# A nanobody against ribosomal protein L11 methyltransferase

The surface covered by this nanobody consisted of an exposed β-strand, the hydrophobic side of a neighbouring helix and the loops around them. It belonged to ribosomal protein L11 methyltransferase from Gammaproteobacteria, and the sequence used may represent a single domain.

Target: MVANILAGPLRELAPIISTLPRQGGHLGLSGVLATQADSVAQAYQEQFTLDPVAEKEEWCRITGVKK

Starting nanobody: QVQLQESGGGLVQAGGSLRLSCAASGTTVSINDAGWYRQAPGKERELVAGITLGGGTTYADSVKGRFTISRDNAKNTVYLQMNSLKPEDTAVYYCAVMTIQAGDDVEVNFYWGQGTQVTVSS

Structure prediction before any mutation:
Amino acid sequence: MVANILAGPLRELAPIISTLPRQGGHLGLSGVLATQADSVAQAYQEQFTLDPVAEKEEWCRITGVKK
Amino acid sequence: QVQLQESGGGLVQAGGSLRLSCAASGTTVSINDAGWYRQAPGKERELVAGITLGGGTTYADSVKGRFTISRDNAKNTVYLQMNSLKPEDTAVYYCAVMTIQAGDDVEVNFYWGQGTQVTVSS
Repeated sequence: MVANILAGPLRELAPIISTLPRQGGHLGLSGVLATQADSVAQAYQEQFTLDPVAEKEEWCRITGVKK
Repeated sequence: QVQLQESGGGLVQAGGSLRLSCAASGTTVSINDAGWYRQAPGKERELVAGITLGGGTTYADSVKGRFTISRDNAKNTVYLQMNSLKPEDTAVYYCAVMTIQAGDDVEVNFYWGQGTQVTVSS
């Protein structure tokens, strides 16, 4: 098991969170550390069409639409 | 808006203990998962301990057996009991909580405290 200490909750909850929006529904993830953006996005890219990550200083927001 | 109030940090000798608290207020949405993170000078912020809404816990390998995370859902408060402290534990400790608002759209927000300094002297 690979421990992802920095992105753990969003990665571990991705299977559950991904079931919540309906097809065409929107996902927003806010307050994510910019250094974790790619790792977190990878956990959602299979079920969502993701927008480019929006970064501001050390934080980012990841958004997308459920496939 | 969630507001986080951290307390319990400070200076302690190696081998000592500290208990950190993080009280969350200002939300009508229940706090989902929560955790404690730390950042030492020159290093990235790392997860120290996490706790799910249902009480499941996870820990960084470097703190297993020494630190215990817990929560009191009635008080919207998360705790970190830190025992057998080492100089390597010196860092700013940040409380983090996650909220999930679900409907047709889903919004997941992470909220971070301002941080509390923990300094462990040898």

All structures and effects came from computation, with interface scores standing in for experiments. Numbering runs sequentially along each chain and follows no antibody scheme.

In the starting model, CDR3 lay alongside the target strand, with the backbones of binder Val106, Val108 and Phe110 hydrogen-bonded to target His26, Gly28 and Ser30. At each step a script made mutations in the parent sequence, meaning the best design up to that point.

## D33W and D105R

The pair D33W and D105R was predicted to improve binding greatly. In CDR1, Asp33 had only grazed target Leu13, whereas tryptophan rested against target Pro9, a surface suited to an aromatic ring. In CDR3, Arg105 stayed against target His26 and hydrogen-bonded to it, although its charge lay unfavourably near target Arg61. The nanobody also moved, bringing its Met98 onto target Pro9 and Leu10, while its Glu107 lost contact with target Gly28 and Ser30. Added hydrophobic burial may explain the gain, but neither mutation was tested alone. Both were carried forward.

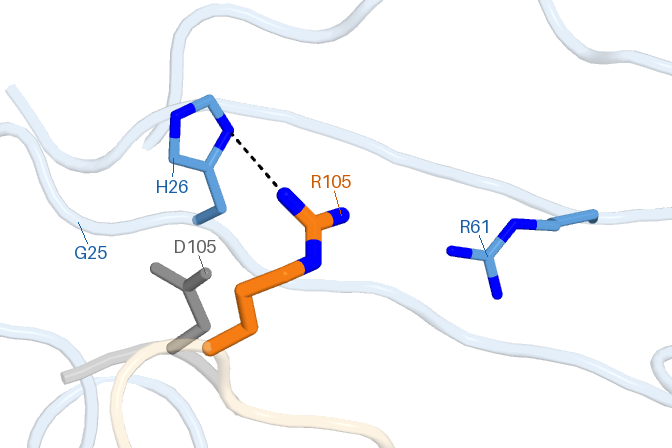
D105R near target His26 and Arg61, with the old side chain gray, the new one orange and target residues blue. Only one of the repeated predictions is pictured each time, with dashes for its possible hydrogen bonds; the text counts only contacts that most of the models share.

## V29I and N109T

With V29I and N109T, the design was superior by the score and became the parent sequence. Binder position 29, in CDR1, made no lasting contact either way, and Thr109 in CDR3 skimmed target Ser30 as asparagine had. Binder Tyr37 reached target Leu33, but Met98 left target Leu10 and Arg105 lost its hydrogen bond. These contacts offered no clear explanation, though threonine's β-branched side chain may have favoured an extended strand.

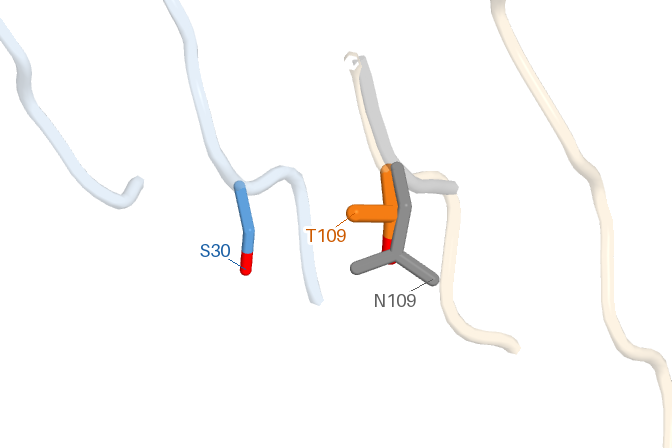
N109T beside target Ser30.

## T109D and F110S

Combining T109D and F110S made the design far inferior by the score. Asp109 gained a hydrogen bond to target Ser30, and Ser110 preserved the backbone pairing, but the phenyl ring's contacts with target Pro9 and Leu10 vanished. The nanobody settled differently, and its framework Tyr37 and Arg45 left target Leu33. The new hydrogen bond probably could not repay the lost hydrophobic contact.

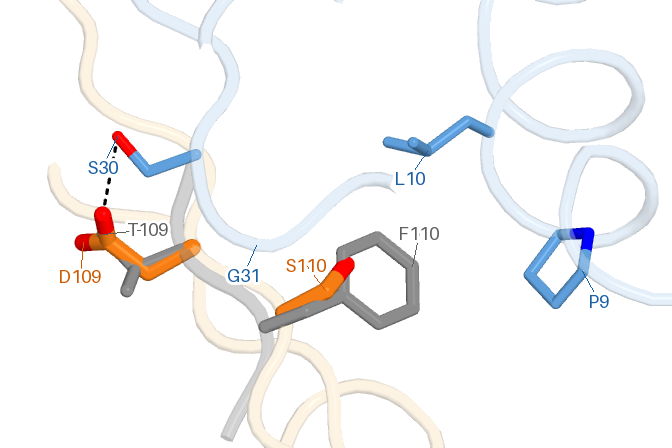
F110S and T109D with target Pro9, Leu10, Ser30 and Gly31.

## I100V and F110E

A large predicted impairment of binding followed I100V and F110E. Binder position 100 was marginal to the interface with either residue. Glu110, however, touched target Leu6 and gave up phenylalanine's contacts, including the backbone pairing with target Ser30. As the nanobody moved, its Trp112 also lost a hydrogen bond to target Gly31. A carboxylate was likely a poor match for this nonpolar patch.

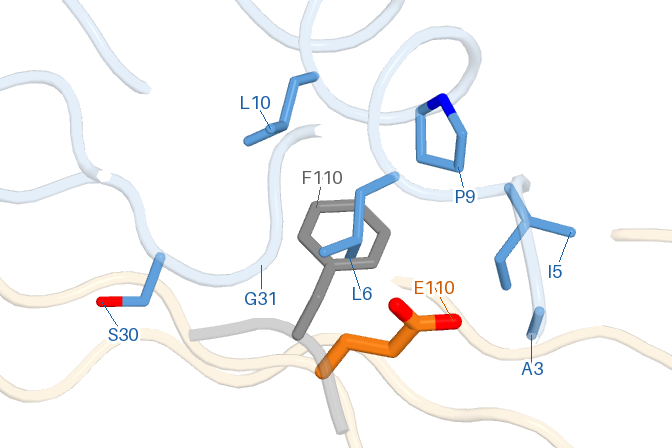
F110E among target Leu6, Pro9, Leu10, Ser30 and Gly31.

## W33M and V108F

The design carrying W33M and V108F was markedly inferior by the score, and no reliable complex emerged. In the parent sequence, Trp33 covered target Pro9, while Val108 sat against target Leu10 and Leu29 in the middle of the paired strand. A phenyl ring may have crowded that position, though removing the tryptophan could also have contributed.

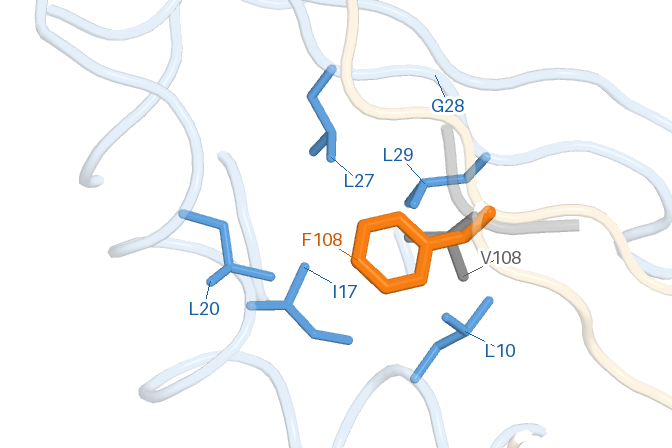
V108F with target Leu10, Ile17, Leu20 and Leu29.

## D104Q and T109I

Mutations D104Q and T109I left predicted binding essentially unchanged, so the parent sequence was retained. Binder Asp104 had only brushed target Arg22, and glutamine found no stable partner. Ile109 grazed target Ser30 much as threonine had, suggesting that this position did not need a hydroxyl.

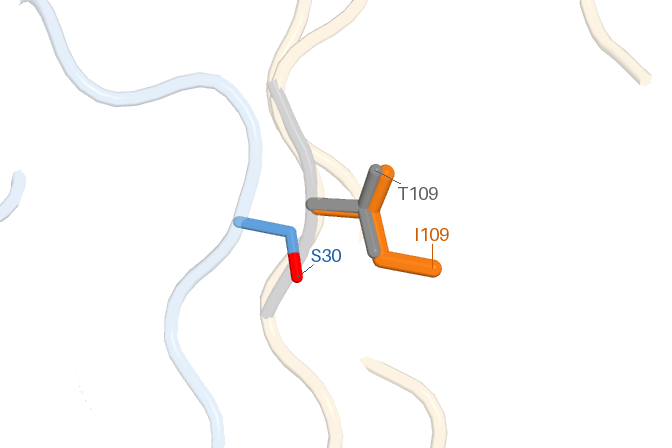
T109I next to target Ser30.

## Y59W and V108R

Together, Y59W and V108R were predicted to impair binding severely. The nanobody could not be placed with confidence, so there were no new contacts to inspect. Its Tyr59, in CDR2, had been peripheral, just reaching target Leu6. Arg108 was the likelier cause, since it put a long, charged side chain where valine had nestled among target leucines.

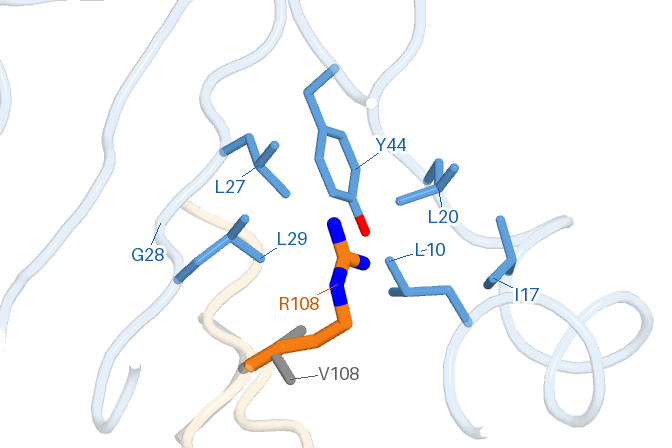
V108R with target Leu10, Ile17, Leu20, Leu29 and Tyr44.

## Y59F and T109S

By the score, Y59F with T109S was far inferior to the parent sequence. Binder Phe59 lost tyrosine's faint contact with target Leu6, Ser109 remained at the fringe of target Ser30, and binder Tyr37 left target Leu33. Such small changes did not account for so large a drop, although serine's lack of β-branching could have loosened the strand.

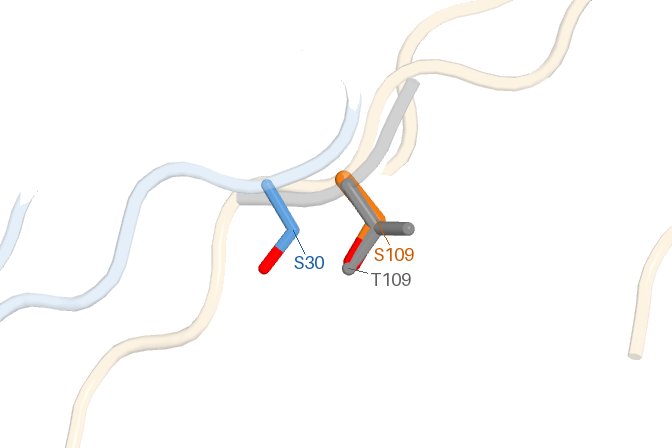
T109S alongside target Ser30.

## Y59F and T109V

Pairing Y59F with T109V gave a design about level by the score, and it was not adopted. Binder Phe59 grazed target Leu6, while Val109 made firmer contact with target Ser30. This design differed from the preceding one only at position 109, which implicated serine in that loss. Threonine, isoleucine and valine all branch at the β-carbon, so shape seemed to matter more here than polarity.

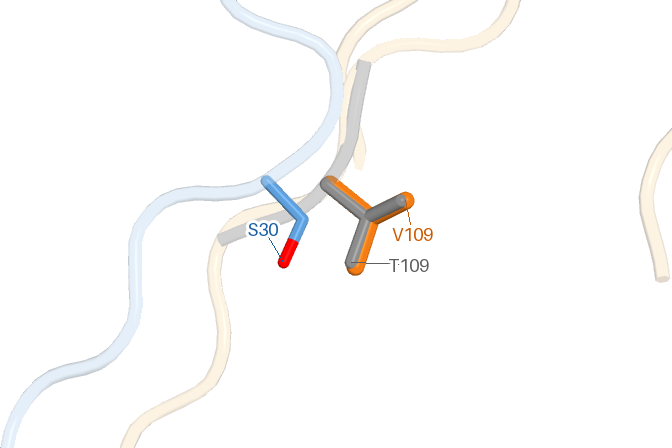
T109V against target Ser30.

## V106G and E107D

Predicted binding was heavily impaired by V106G and E107D, and the model gave no trustworthy binding geometry. Binder Val106 had contacted target Leu20, Pro21 and Leu27, and Glu107 had formed a salt bridge with target Arg61. Glycine removed a hydrophobic side chain and added flexibility, while aspartate shortened the reach of the charge. Either could have undermined the strand pairing.

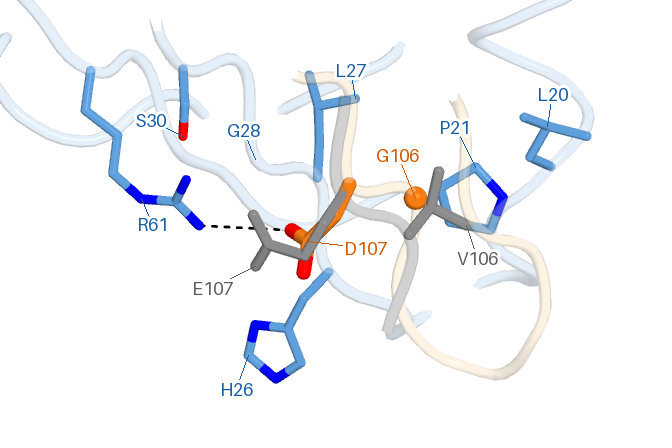
V106G and E107D with target Leu20, Pro21, Leu27 and Arg61.

## G103H and F110W

Introducing G103H and F110W produced a design greatly inferior by the score. Binder position 103 stayed clear of the target. Trp110 kept the backbone pairing and still touched target Pro9 and Gly31, but no longer Leu10. Binder Tyr37, Leu47 and Met98 lost contacts as well. The indole may have been too large to seat properly, though replacing a loop glycine could have carried its own cost.

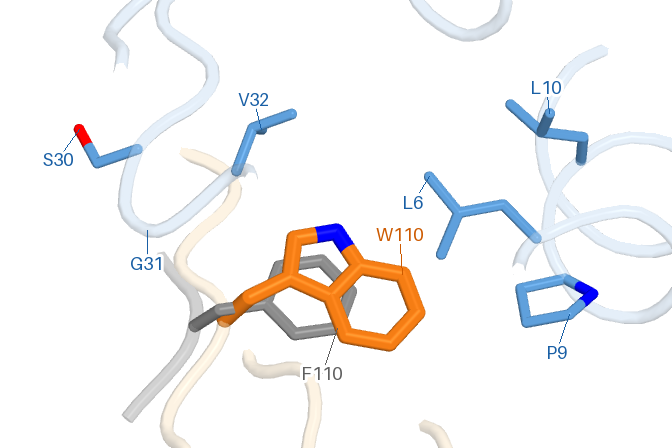
F110W with target Leu6, Pro9, Leu10, Ser30 and Gly31.

## R105D and V108Y

The combination of R105D and V108Y was predicted to impair binding sharply, leaving no dependable model of the complex. Aspartate at binder position 105 had been compatible with docking in the starting design, and it removed the like-charge pairing with target Arg61. Suspicion therefore fell mainly on Tyr108, another bulky replacement for the valine against target Leu10 and Leu29.

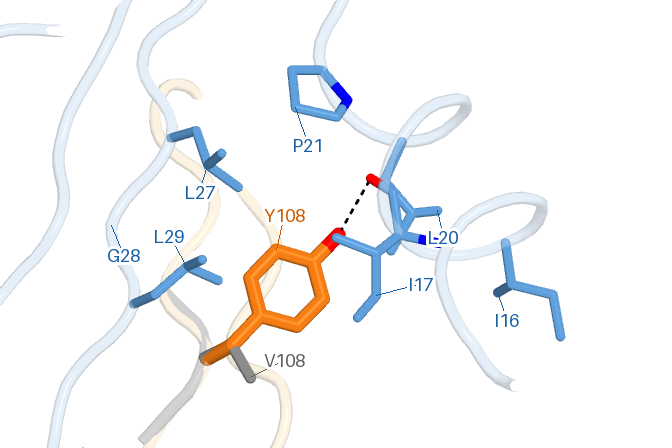
V108Y near target Ile17, Leu20, Leu27 and Leu29.

## V106S and F110S

With V106S and F110S, the design was again much inferior by the score. Both serines maintained their backbone hydrogen bonds, but Ser106 lost target Leu20 and Leu27, Ser110 lost target Pro9 and Leu10, and the nanobody changed position. Binder Asp104 even added backbone pairing with target His26. Strand pairing appeared insufficient without hydrophobic side chains to support it.

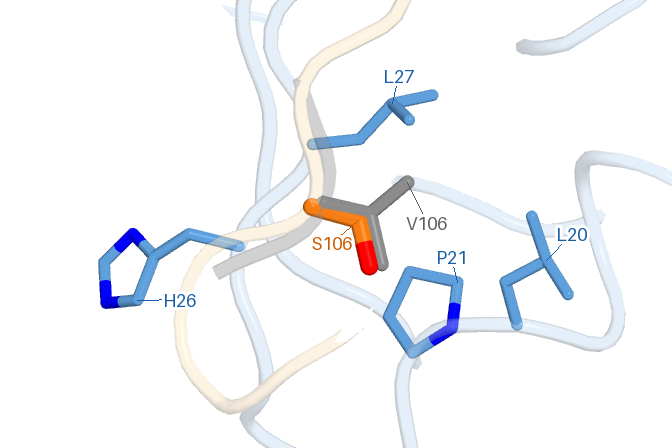
V106S with target Leu20, Pro21, His26 and Leu27.

## A34S and F110L

Mutations A34S and F110L were predicted to improve binding, and both entered the parent sequence. Binder position 34, in CDR1, had no persistent target contact before or after. Leu110 gave up target Pro9 but retained Leu10, Gly31 and the backbone pairing with Ser30. Binder Met98 extended to target Ile17, while Tyr37 left target Leu33. Leucine may have fitted more comfortably while still covering Leu10, which serine, glutamate and tryptophan had all failed to do. An indirect contribution from Ser34 could not be excluded.

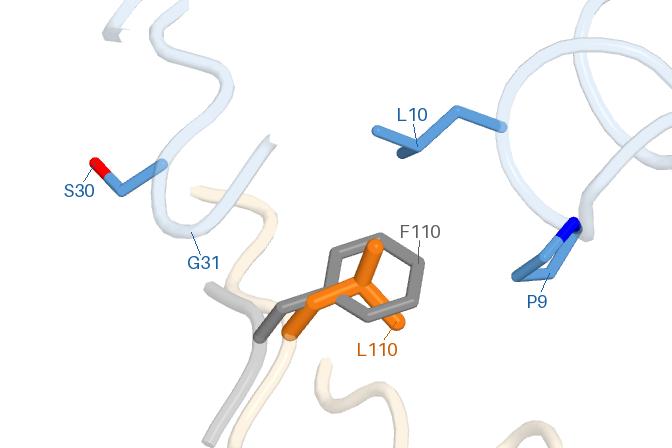
F110L with target Pro9, Leu10, Ser30 and Gly31.

## D104W and V108Y

Against the new parent sequence, D104W with V108Y was far inferior by the score. Binder Trp104 reached target His26, where aspartate had made no regular contact. Tyr108 kept its backbone pairing, but left target Leu10 and spread onto Leu20 and Leu27, which binder Val106 then lost. Binder Met98 also lost target Ile17. The ring seemed to displace its neighbours, consistent with the earlier results for large residues at 108.

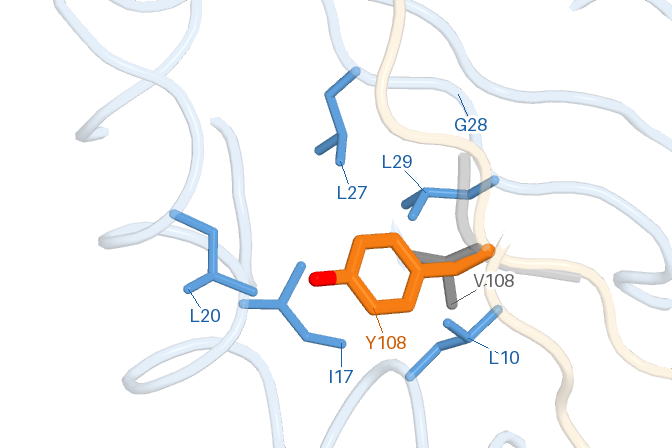
V108Y among target Leu10, Ile17, Leu20, Leu27 and Leu29.

## Y59H and V106T

Neither superior nor inferior by the score, the design with Y59H and V106T did not replace the parent sequence. Binder His59 skimmed target Leu6 as tyrosine had. Thr106 lost target Pro21 but held Leu20, Leu27 and the backbone pairing. Threonine's valine-like shape probably preserved packing that serine and glycine could not supply.

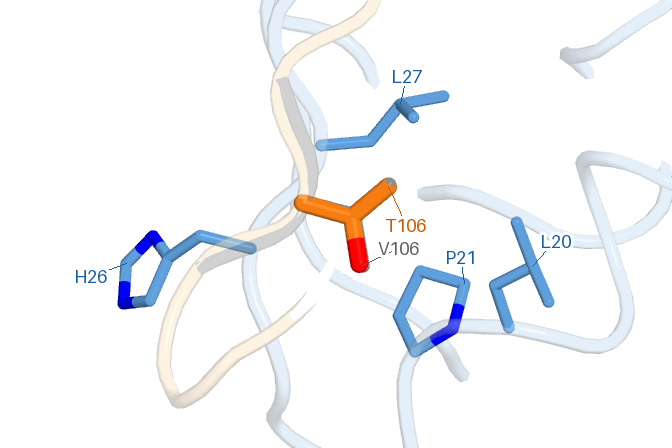
V106T with target Leu20, Pro21, His26 and Leu27.

## What the predictions favoured on this surface

The best design carried V29I, D33W, A34S, D105R, N109T and F110L. It was far superior to the start by the score, and its interface was modelled with confidence.

Final nanobody: QVQLQESGGGLVQAGGSLRLSCAASGTTISINWSGWYRQAPGKERELVAGITLGGGTTYADSVKGRFTISRDNAKNTVYLQMNSLKPEDTAVYYCAVMTIQAGDRVEVTLYWGQGTQVTVSS

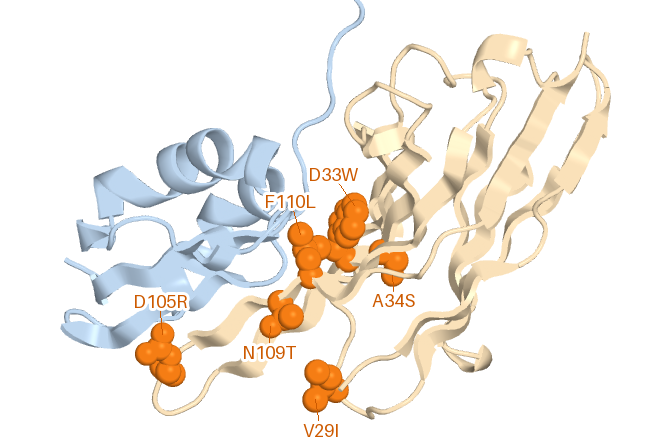
The whole final complex, with the target pale blue, the binder pale orange and the side chains that differ from the start as orange spheres.

The predictions favoured a CDR3 strand paired with target His26, Gly28 and Ser30 and anchored by modestly sized, largely hydrophobic side chains. Binder position 106 suited valine or threonine, against target Leu20 and Leu27. Position 108 did best with valine, among target Leu10, Ile17 and Leu29. Position 110 suited leucine or phenylalanine, over target Leu10 and Gly31. Between these anchors, Glu107 paired with target Arg61, and position 109 seemed to prefer a β-branched residue.

Around the strand, binder Trp33 and Met98 covered the target helix near Pro9. In the framework, Trp112 hydrogen-bonded to target Gly31 and lay against target Leu33 and Trp59, while Arg45, Leu47, Ala60 and Asp61 met the target's loops. Binder positions 59 and 104 tolerated some variation.

Since mutations came in pairs, most individual preferences remained inferences. The predictions argued against large or charged residues at binder position 108, glycine or serine at 106, serine or aspartate at 109, and serine, glutamate or tryptophan at 110.